The surface that this binder covers is made of a short helical stretch, a neighbouring strand and the loops beside them, with exposed leucines set among small and polar side chains. It belongs to an HPr domain-containing protein from Bacillaceae, and its partner is a helical minibinder of 94 residues. Every structure and binding effect described here is a computer prediction, not a measurement.

Target sequence: MKTYFMIQEKIKPAWIQEMVIKANEFEKCQIYLECNALRINAKSQLSMSLLNGMQGVCCVSAHGENSRTAVDALRSLGTKVLN

Starting binder sequence: GKKVVYERFIELFALFSESELEKMLKAAEKVGYKESPKAGLNVFINVLSKKAGKKKVIDLFQELKKVENLSDKQLAKTIYDFGKAVVQLKRLNQ

Structure prediction before any mutation:
């Protein structure tokens, strides 16, 4: 399952933290975030920190149990004005 | 804090070329880092210590393990995944 969303502002540490926390709520699926052709394990705070300062179109993908719910939750959170 | 640990990992891996990191990741795969996480961690420590002090690398790994509350298995996977992401980033910047 995958979906796309737009980030209008540069990614900040608070945004990364919220996305990682949300991704870890989905224990039985793998979740990846792709931004600027960089594909990252969304459950890893360390790896997600590489996205700091990036912007544009992101692709979130999930594989496993509740993958549709996971993708929808991350898209919804990622498009909020939390930045 | 946590932010300092992540910045230090980024700085550490920045010292190495794409080729050096790729070799490290393949070596970790060959020792079976998933089934033998301590062997995988030893591969990472040995390679990364070539351009940074061994104590500094070990301390950084222990701090990451602490702040993320990771097992050795989770730590090895986390460092491997980060290394793959850094390799991808270096390829994009070529």
């Amino acid at each position: 399952m995958k979906t796309y969303f737009m980030i209008q502002e540069k990614i900040k540490p608070a945004w990364i933290q919220e996305m990682v926390i949300k991704a870890n709520e989905f224990e039985k699926c793998q979740i990846y975030l792709e931004c600027n052709a960089l594909r990252i394990n969304a459950k890893s705070q360390l790896s997600m920190s590489l996205l700091n300062g990036m912007q544009g179109v992101c692709c979130v993908s999930a594989h496993g149990e509740n993958s549709r719910t996971a993708v929808d939750a991350l898209r919804s959170l990622g498009t909020k004005v939390l930045n | 804090g946590k932010k300092v640990v992540y910045e230090r990992f980024i700085e550490l891996f920045a010292l190495f070329s794409e080729s050096e990191l790729e070799k490290m990741l393949k070596a970790a795969e060959k020792v079976g880092y998933k089934e033998s996480p301590k062997a995988g961690l030893n591969v990472f420590i040995n390679v990364l210590s070539k351009k940074a002090g061994k104590k500094k690398v070990i301390d950084l790994f222990q701090e990451l393990k602490k702040v993320e509350n990771l097992s050795d298995k989770q730590l090895a996977k986390t460092i491997y995944d980060f290394g793959k992401a850094v390799v991808q980033l270096k390829r994009l910047n070529q």

At the outset, the binder's first helix lays Tyr6 against target Gln45 and Leu46, Phe9 against Leu46, and Ile10 against Leu50. Its fifth helix meets the same two leucines through Thr78, Phe82 and Val86, and follows the target strand with Asp81, Gln88 and Leu92. Each mutant is made from, and compared with, the best design so far, which we call the template.

With Val4Thr, predicted affinity rises sharply. Neither valine nor threonine at this binder loop position keeps any contact with the target. Elsewhere, binder Ile10 picks up target Ser49, while binder Asp81 gives up its hydrogen bond to target Asn41. These shifts hardly explain so large a gain, which may be indirect. Thr4 goes into the template.

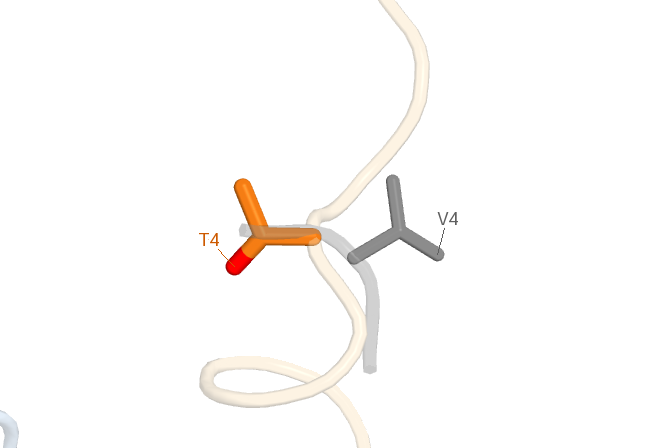
Val4Thr, with the old side chain in gray and the new in orange; target residues, blue in close-ups, are too distant to appear here. Dashes in these pictures mark polar contacts in a single prediction; the description keeps to bonds found in a majority of the models.

Phe82Leu makes the modelled interface deteriorate severely. In the template, this ring projects from the fifth helix onto target Leu46 and Leu50, but with leucine the binder cannot be placed reliably. A smaller, branched side chain probably cannot cover both leucines as a flat ring does, so Phe82 stays.

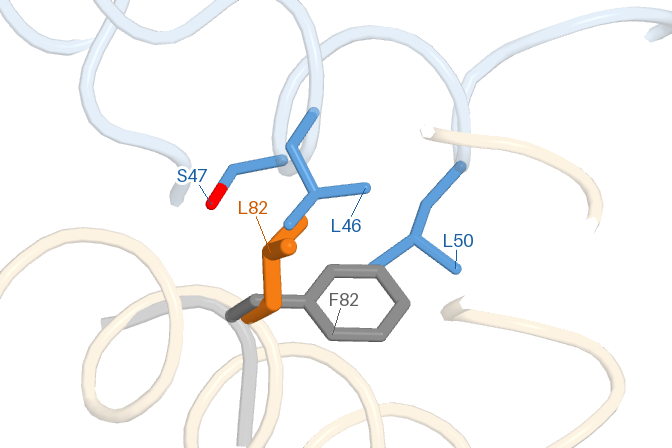
Phe82Leu laid onto the template's pose, with target Leu46, Ser47 and Leu50.

The predicted effect of Asp81Ala is strongly negative. The aspartate, also in the fifth helix, only grazes target Asn41 and Ser47, yet without it no convincing complex emerges. Its carboxylate may suit that polar patch better than such light contact suggests, and it is retained.

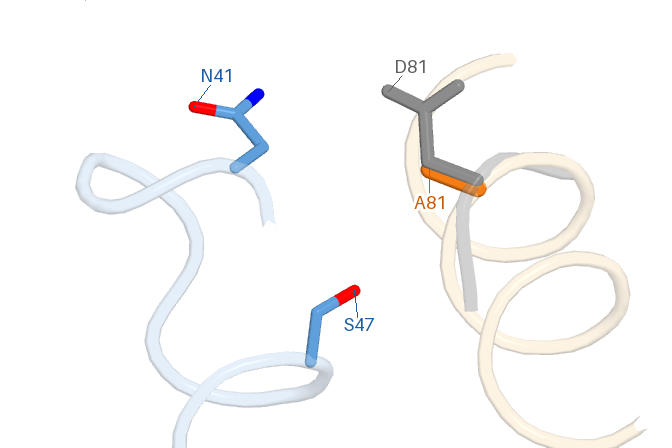
Asp81Ala superimposed on the template's pose, beside target Asn41 and Ser47.

Glu68Leu improves the modelled interface. Both side chains just brush target Gln45 from the binder's fourth helix, so the contacts offer no clear reason. Removing a charge at the rim of the interface could help. The template now carries Thr4 and Leu68.

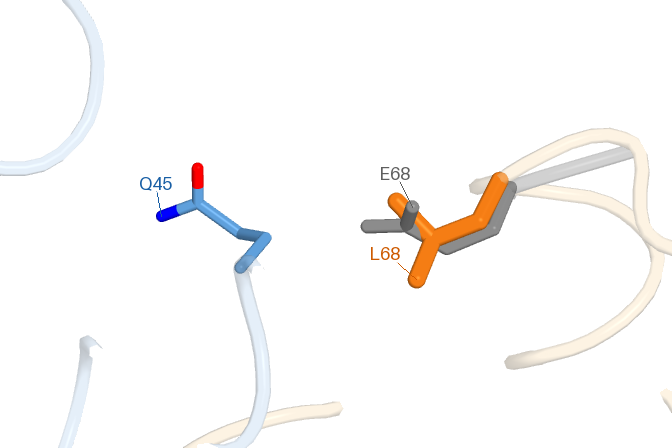
Glu68Leu next to target Gln45.

Ala85Ser leaves predicted affinity essentially unchanged. From the fifth helix, alanine lightly touches target Leu38, Ile40 and Leu50, and serine adds glancing contacts with Arg39 and Ser47. Binder Leu68 and Gln88 also settle against target Gln45 and Arg39, respectively. There seems to be room for a hydroxyl but no reward for it, and the template keeps alanine.

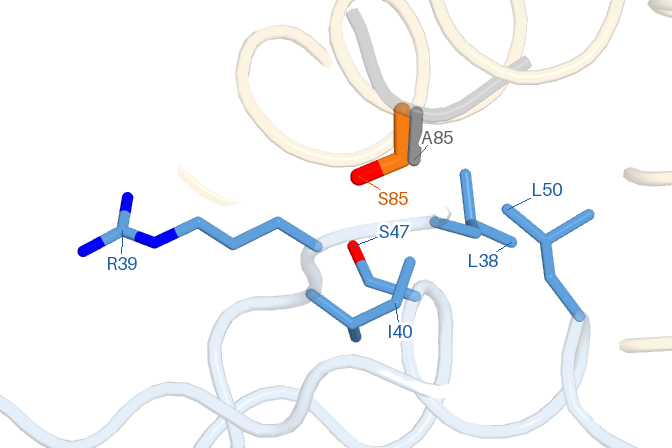
Ala85Ser among target Leu38, Arg39, Ile40, Ser47 and Leu50.

For Ile10Ala, the predicted effect is about neutral. Shortening this first-helix side chain removes its packing against target Ser49 and Leu50, and binder Val86 also slips off Leu50. In possible compensation, binder Leu64 and Leu68 engage target Leu46 and Gln45, and binder Asp81 regains its hydrogen bond to target Asn41. The substitution is not carried forward.

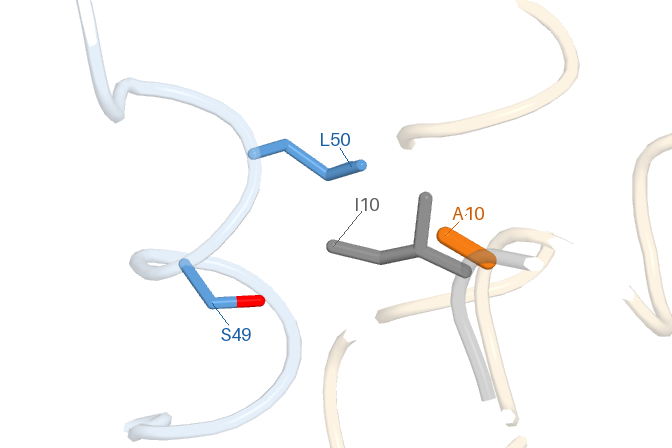
Ile10Ala facing target Ser49 and Leu50.

The modelled interface holds steady with Arg8Lys. This first-helix position keeps its positive charge and has no lasting target contact in either form. The hydrogen bond from binder Asp81 to target Asn41 returns without evident benefit, and the template is unchanged.

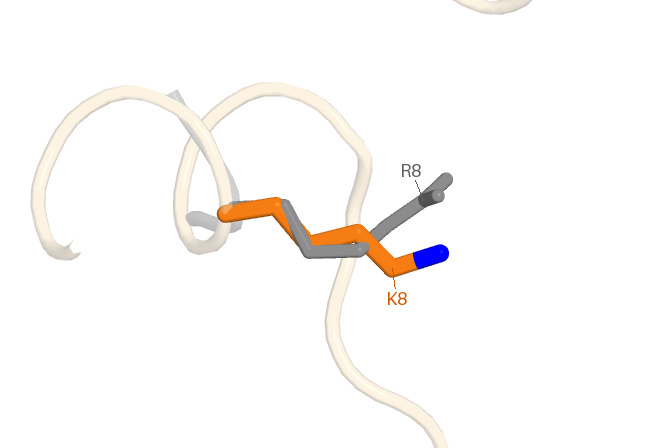
Arg8Lys, with no target residue near enough to draw.

Predicted affinity falls with Val86Leu. Valine sits against target Leu50 from the fifth helix, whereas leucine, although longer, only skims it. Binder Ile10 also loses target Ser49, while binder Leu68 gains target Gln45. Shape appears to matter more here than added hydrophobic surface, and Val86 remains.

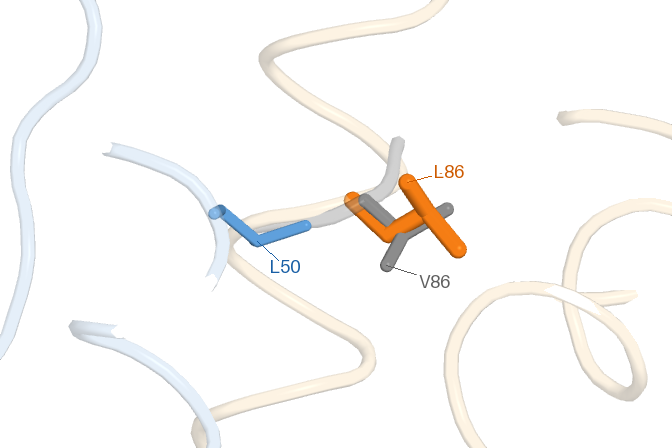
Val86Leu beside target Leu50.

Ile10Leu has a negative predicted effect and is set aside. Leucine holds on to target Leu50 but loses Ser49, and the surrounding contacts shift just as they do with alanine, including the release of binder Val86 from target Leu50. Since alanine is tolerated, lost packing alone cannot be the explanation; leucine's differently branched bulk may fit awkwardly.

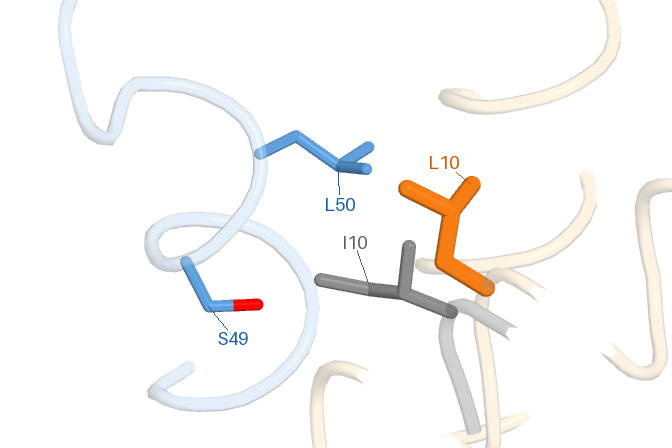
Ile10Leu with target Ser49 and Leu50.

With Phe82Val, predicted affinity falls steeply. The ring's packing across target Leu46 and Leu50 gives way to a complex with no dependable arrangement. Valine is shorter still than leucine and less comfortable in a helix, and it presumably leaves this hydrophobic patch poorly covered.

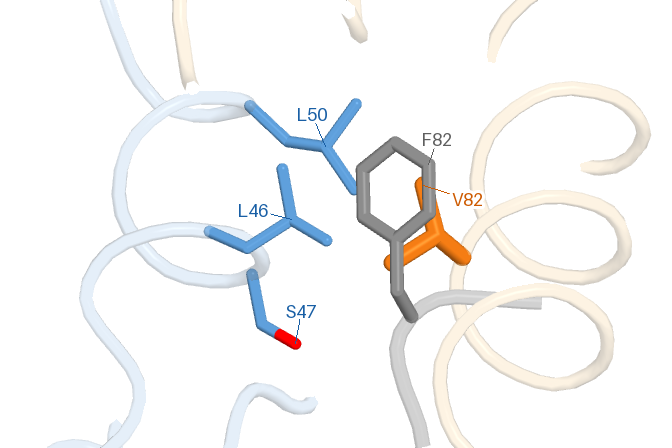
Phe82Val near target Leu46, Ser47 and Leu50.

Gln88Leu causes a marked deterioration of the modelled interface. Glutamine does two jobs from the fifth helix, resting on target Leu38 and hydrogen bonding to the backbone of target Arg39. Leucine preserves only the packing. The likely cost is a polar backbone group on the target strand left without its partner, so Gln88 is kept.

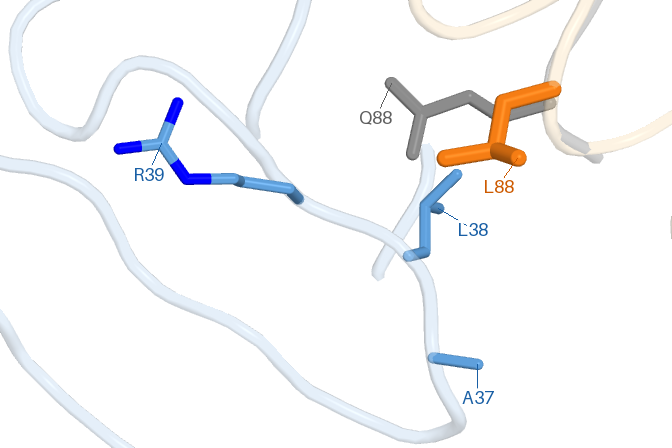
Gln88Leu alongside target Ala37, Leu38 and Arg39.

The predicted effect of Phe82Trp is heavily negative. Where phenylalanine fits against target Leu46 and Leu50, tryptophan yields no trustworthy binding geometry. Aromatic character alone is evidently insufficient, and the fused rings may be too large for the space between the helices.

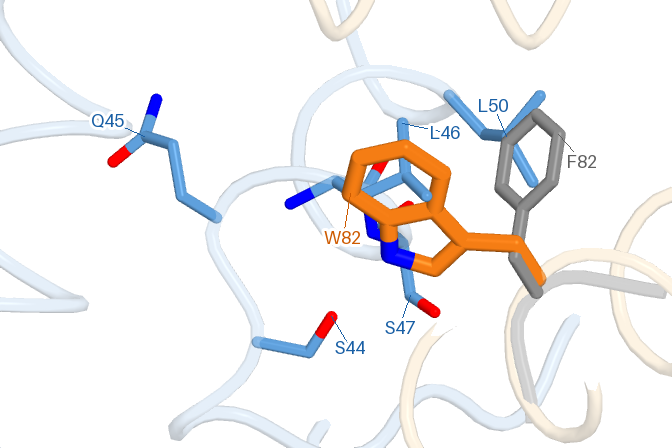
Phe82Trp placed on the template's pose, with target Ser44, Gln45, Leu46, Ser47 and Leu50.

Phe82Tyr lowers predicted affinity, though less drastically than leucine, valine or tryptophan. Tyrosine still lies on target Leu46 and Leu50, but binder Ile10 loses target Ser49 and Leu50, while binder Leu64 and Leu68 gain target Leu46 and Gln45. The shared ring probably preserves the binding mode, with the extra hydroxyl forcing an unfavorable adjustment. The template retains phenylalanine.

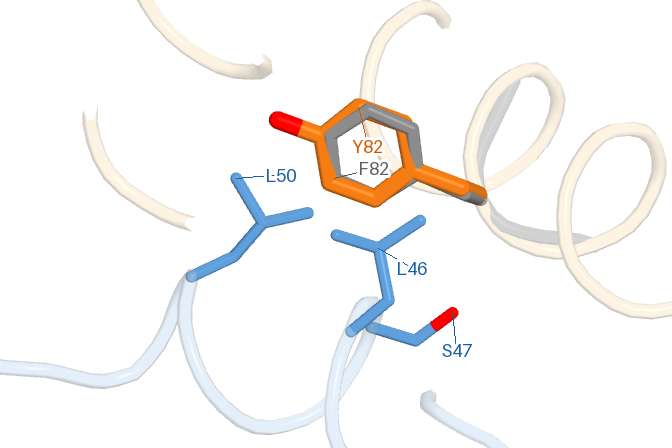
Phe82Tyr against target Leu46, Ser47 and Leu50.

With Ala85Arg, the modelled interface deteriorates greatly. Alanine's light contacts are replaced by firmer packing against target Ile40, but binder Gln88 loses its hydrogen bond to the target Arg39 backbone. A long, charged side chain one helical turn from Gln88 plausibly hinders its close approach to the strand.

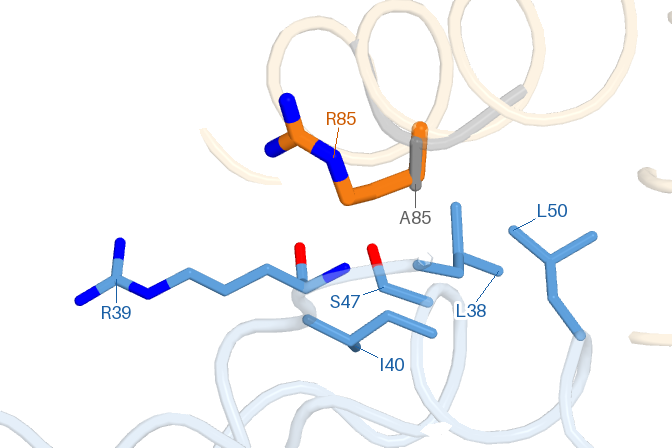
Ala85Arg amid target Leu38, Arg39, Ile40, Ser47 and Leu50.

Thr78Lys brings a large fall in predicted affinity. Threonine in the fifth helix nestles against target Leu46, whereas the lysine mutant has no well-defined position on the target. A long, positively charged side chain is probably a poor neighbour for that leucine, and nearby target Lys43 could add repulsion.

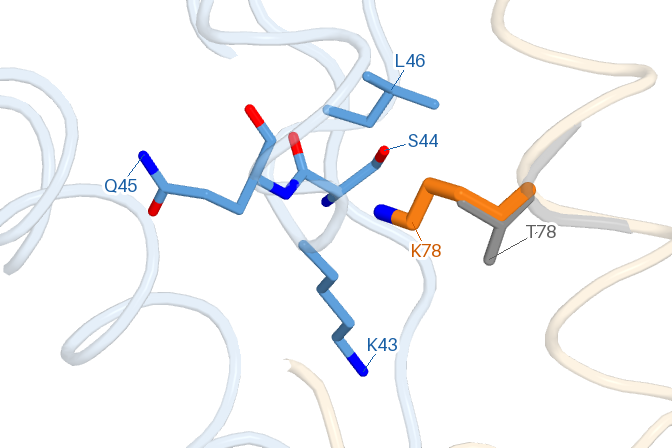
Thr78Lys overlaid on the template's pose, with target Lys43, Ser44, Gln45 and Leu46.

For Gln88Phe, the predicted effect is strongly negative. The ring contacts target Ala37 as well as Leu38, but it cannot hydrogen bond to the Arg39 backbone, and binder Leu92 loses its packing against target Leu38. Leucine and phenylalanine both lack the glutamine's amide, which points to the backbone bond as the important feature.

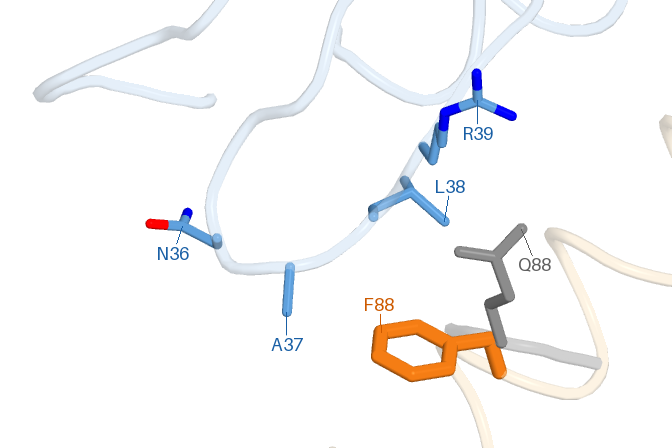
Gln88Phe beside target Asn36, Ala37, Leu38 and Arg39.

Predicted affinity drops substantially with Ala85Tyr. Tyrosine makes fuller contact than alanine, pressing against target Ile40, Ser47 and Leu50 and hydrogen bonding to the Asn41 backbone. As with arginine, however, the bond between binder Gln88 and target Arg39 disappears. The new contacts apparently cannot repay what the bulk disrupts, and Ala85 stays.

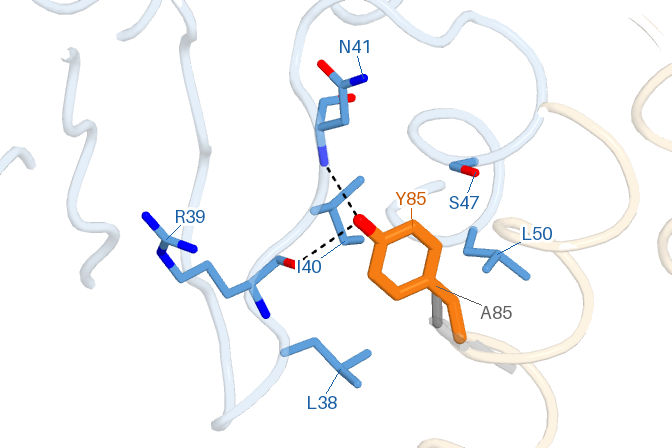
Ala85Tyr surrounded by target Leu38, Arg39, Ile40, Asn41, Ser47 and Leu50.

Lys77Glu has a positive predicted effect. The lysine, in the fifth helix, just reaches target Asn41, while glutamate has no persistent target contact. Binder Asp81, a turn away, now hydrogen bonds to target Ser47, and binder Leu68 rests against target Gln45. The charge reversal may act by repositioning neighbours or by easing repulsion from the target's nearby basic residues. Glu77 joins the template.

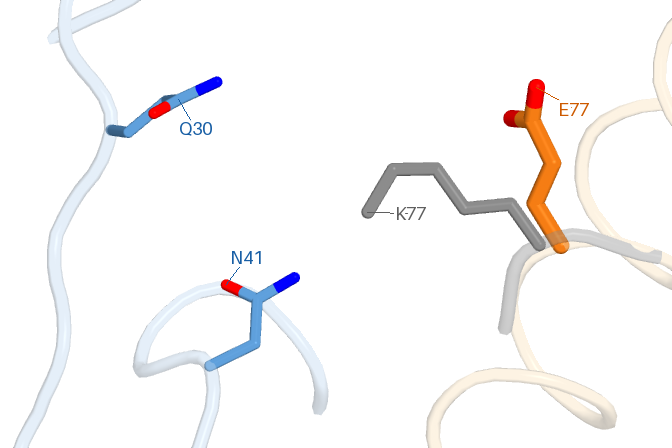
Lys77Glu with target Gln30 and Asn41.

The modelled interface deteriorates sharply with Phe82Ile. In this template, Phe82 covers target Leu46 and Leu50 and also makes a backbone hydrogen bond to target Ser47. With isoleucine, no reliable complex is obtained. As with leucine and valine, a branched aliphatic group seems unable to stand in for the ring.

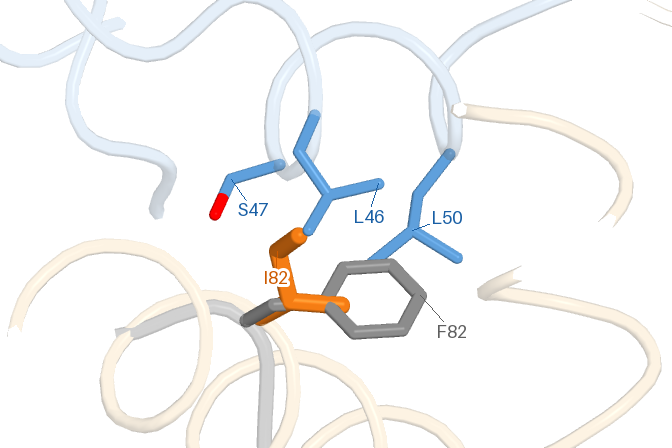
Phe82Ile set onto the template's pose, near target Leu46, Ser47 and Leu50.

The best design overall combines Val4Thr, Glu68Leu and Lys77Glu, and its predicted affinity is far above that of the starting binder, with a confidently modelled interface.

Final binder sequence: GKKTVYERFIELFALFSESELEKMLKAAEKVGYKESPKAGLNVFINVLSKKAGKKKVIDLFQELKKVLNLSDKQLAETIYDFGKAVVQLKRLNQ

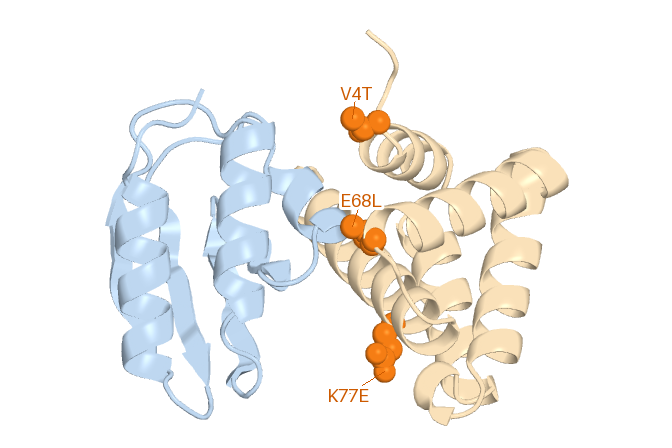
The whole final complex, with the target in pale blue, the binder in pale orange, and the substituted side chains Thr4, Leu68 and Glu77 as orange spheres.

Against this target, the predictions favor a closely fitted hydrophobic cover for its Leu46 and Leu50. On the binder, that means phenylalanine at 82, where every alternative tried fares worse, flanked by compact Thr78 and Val86. Binder Tyr6 and Phe9 add to this cover, and Leu89 and Leu92 lie on target Leu38, though none of these is tested by substitution. Binder position 10 accepts isoleucine or alanine more readily than leucine. The target's polar groups call for polar partners: binder Gln88 for the backbone of target Arg39, and binder Asp81 near target Ser47 and Asn41. Between them, binder position 85 should stay as small as alanine or serine.

The predictions disfavor bulk at binder position 85, leucine at 86, lysine at 78, alanine at 81 and hydrophobic replacements at 88, even where these add contacts. The gains come at or beyond the rim, from Thr4, Leu68 and Glu77, with the central side chains left as they are.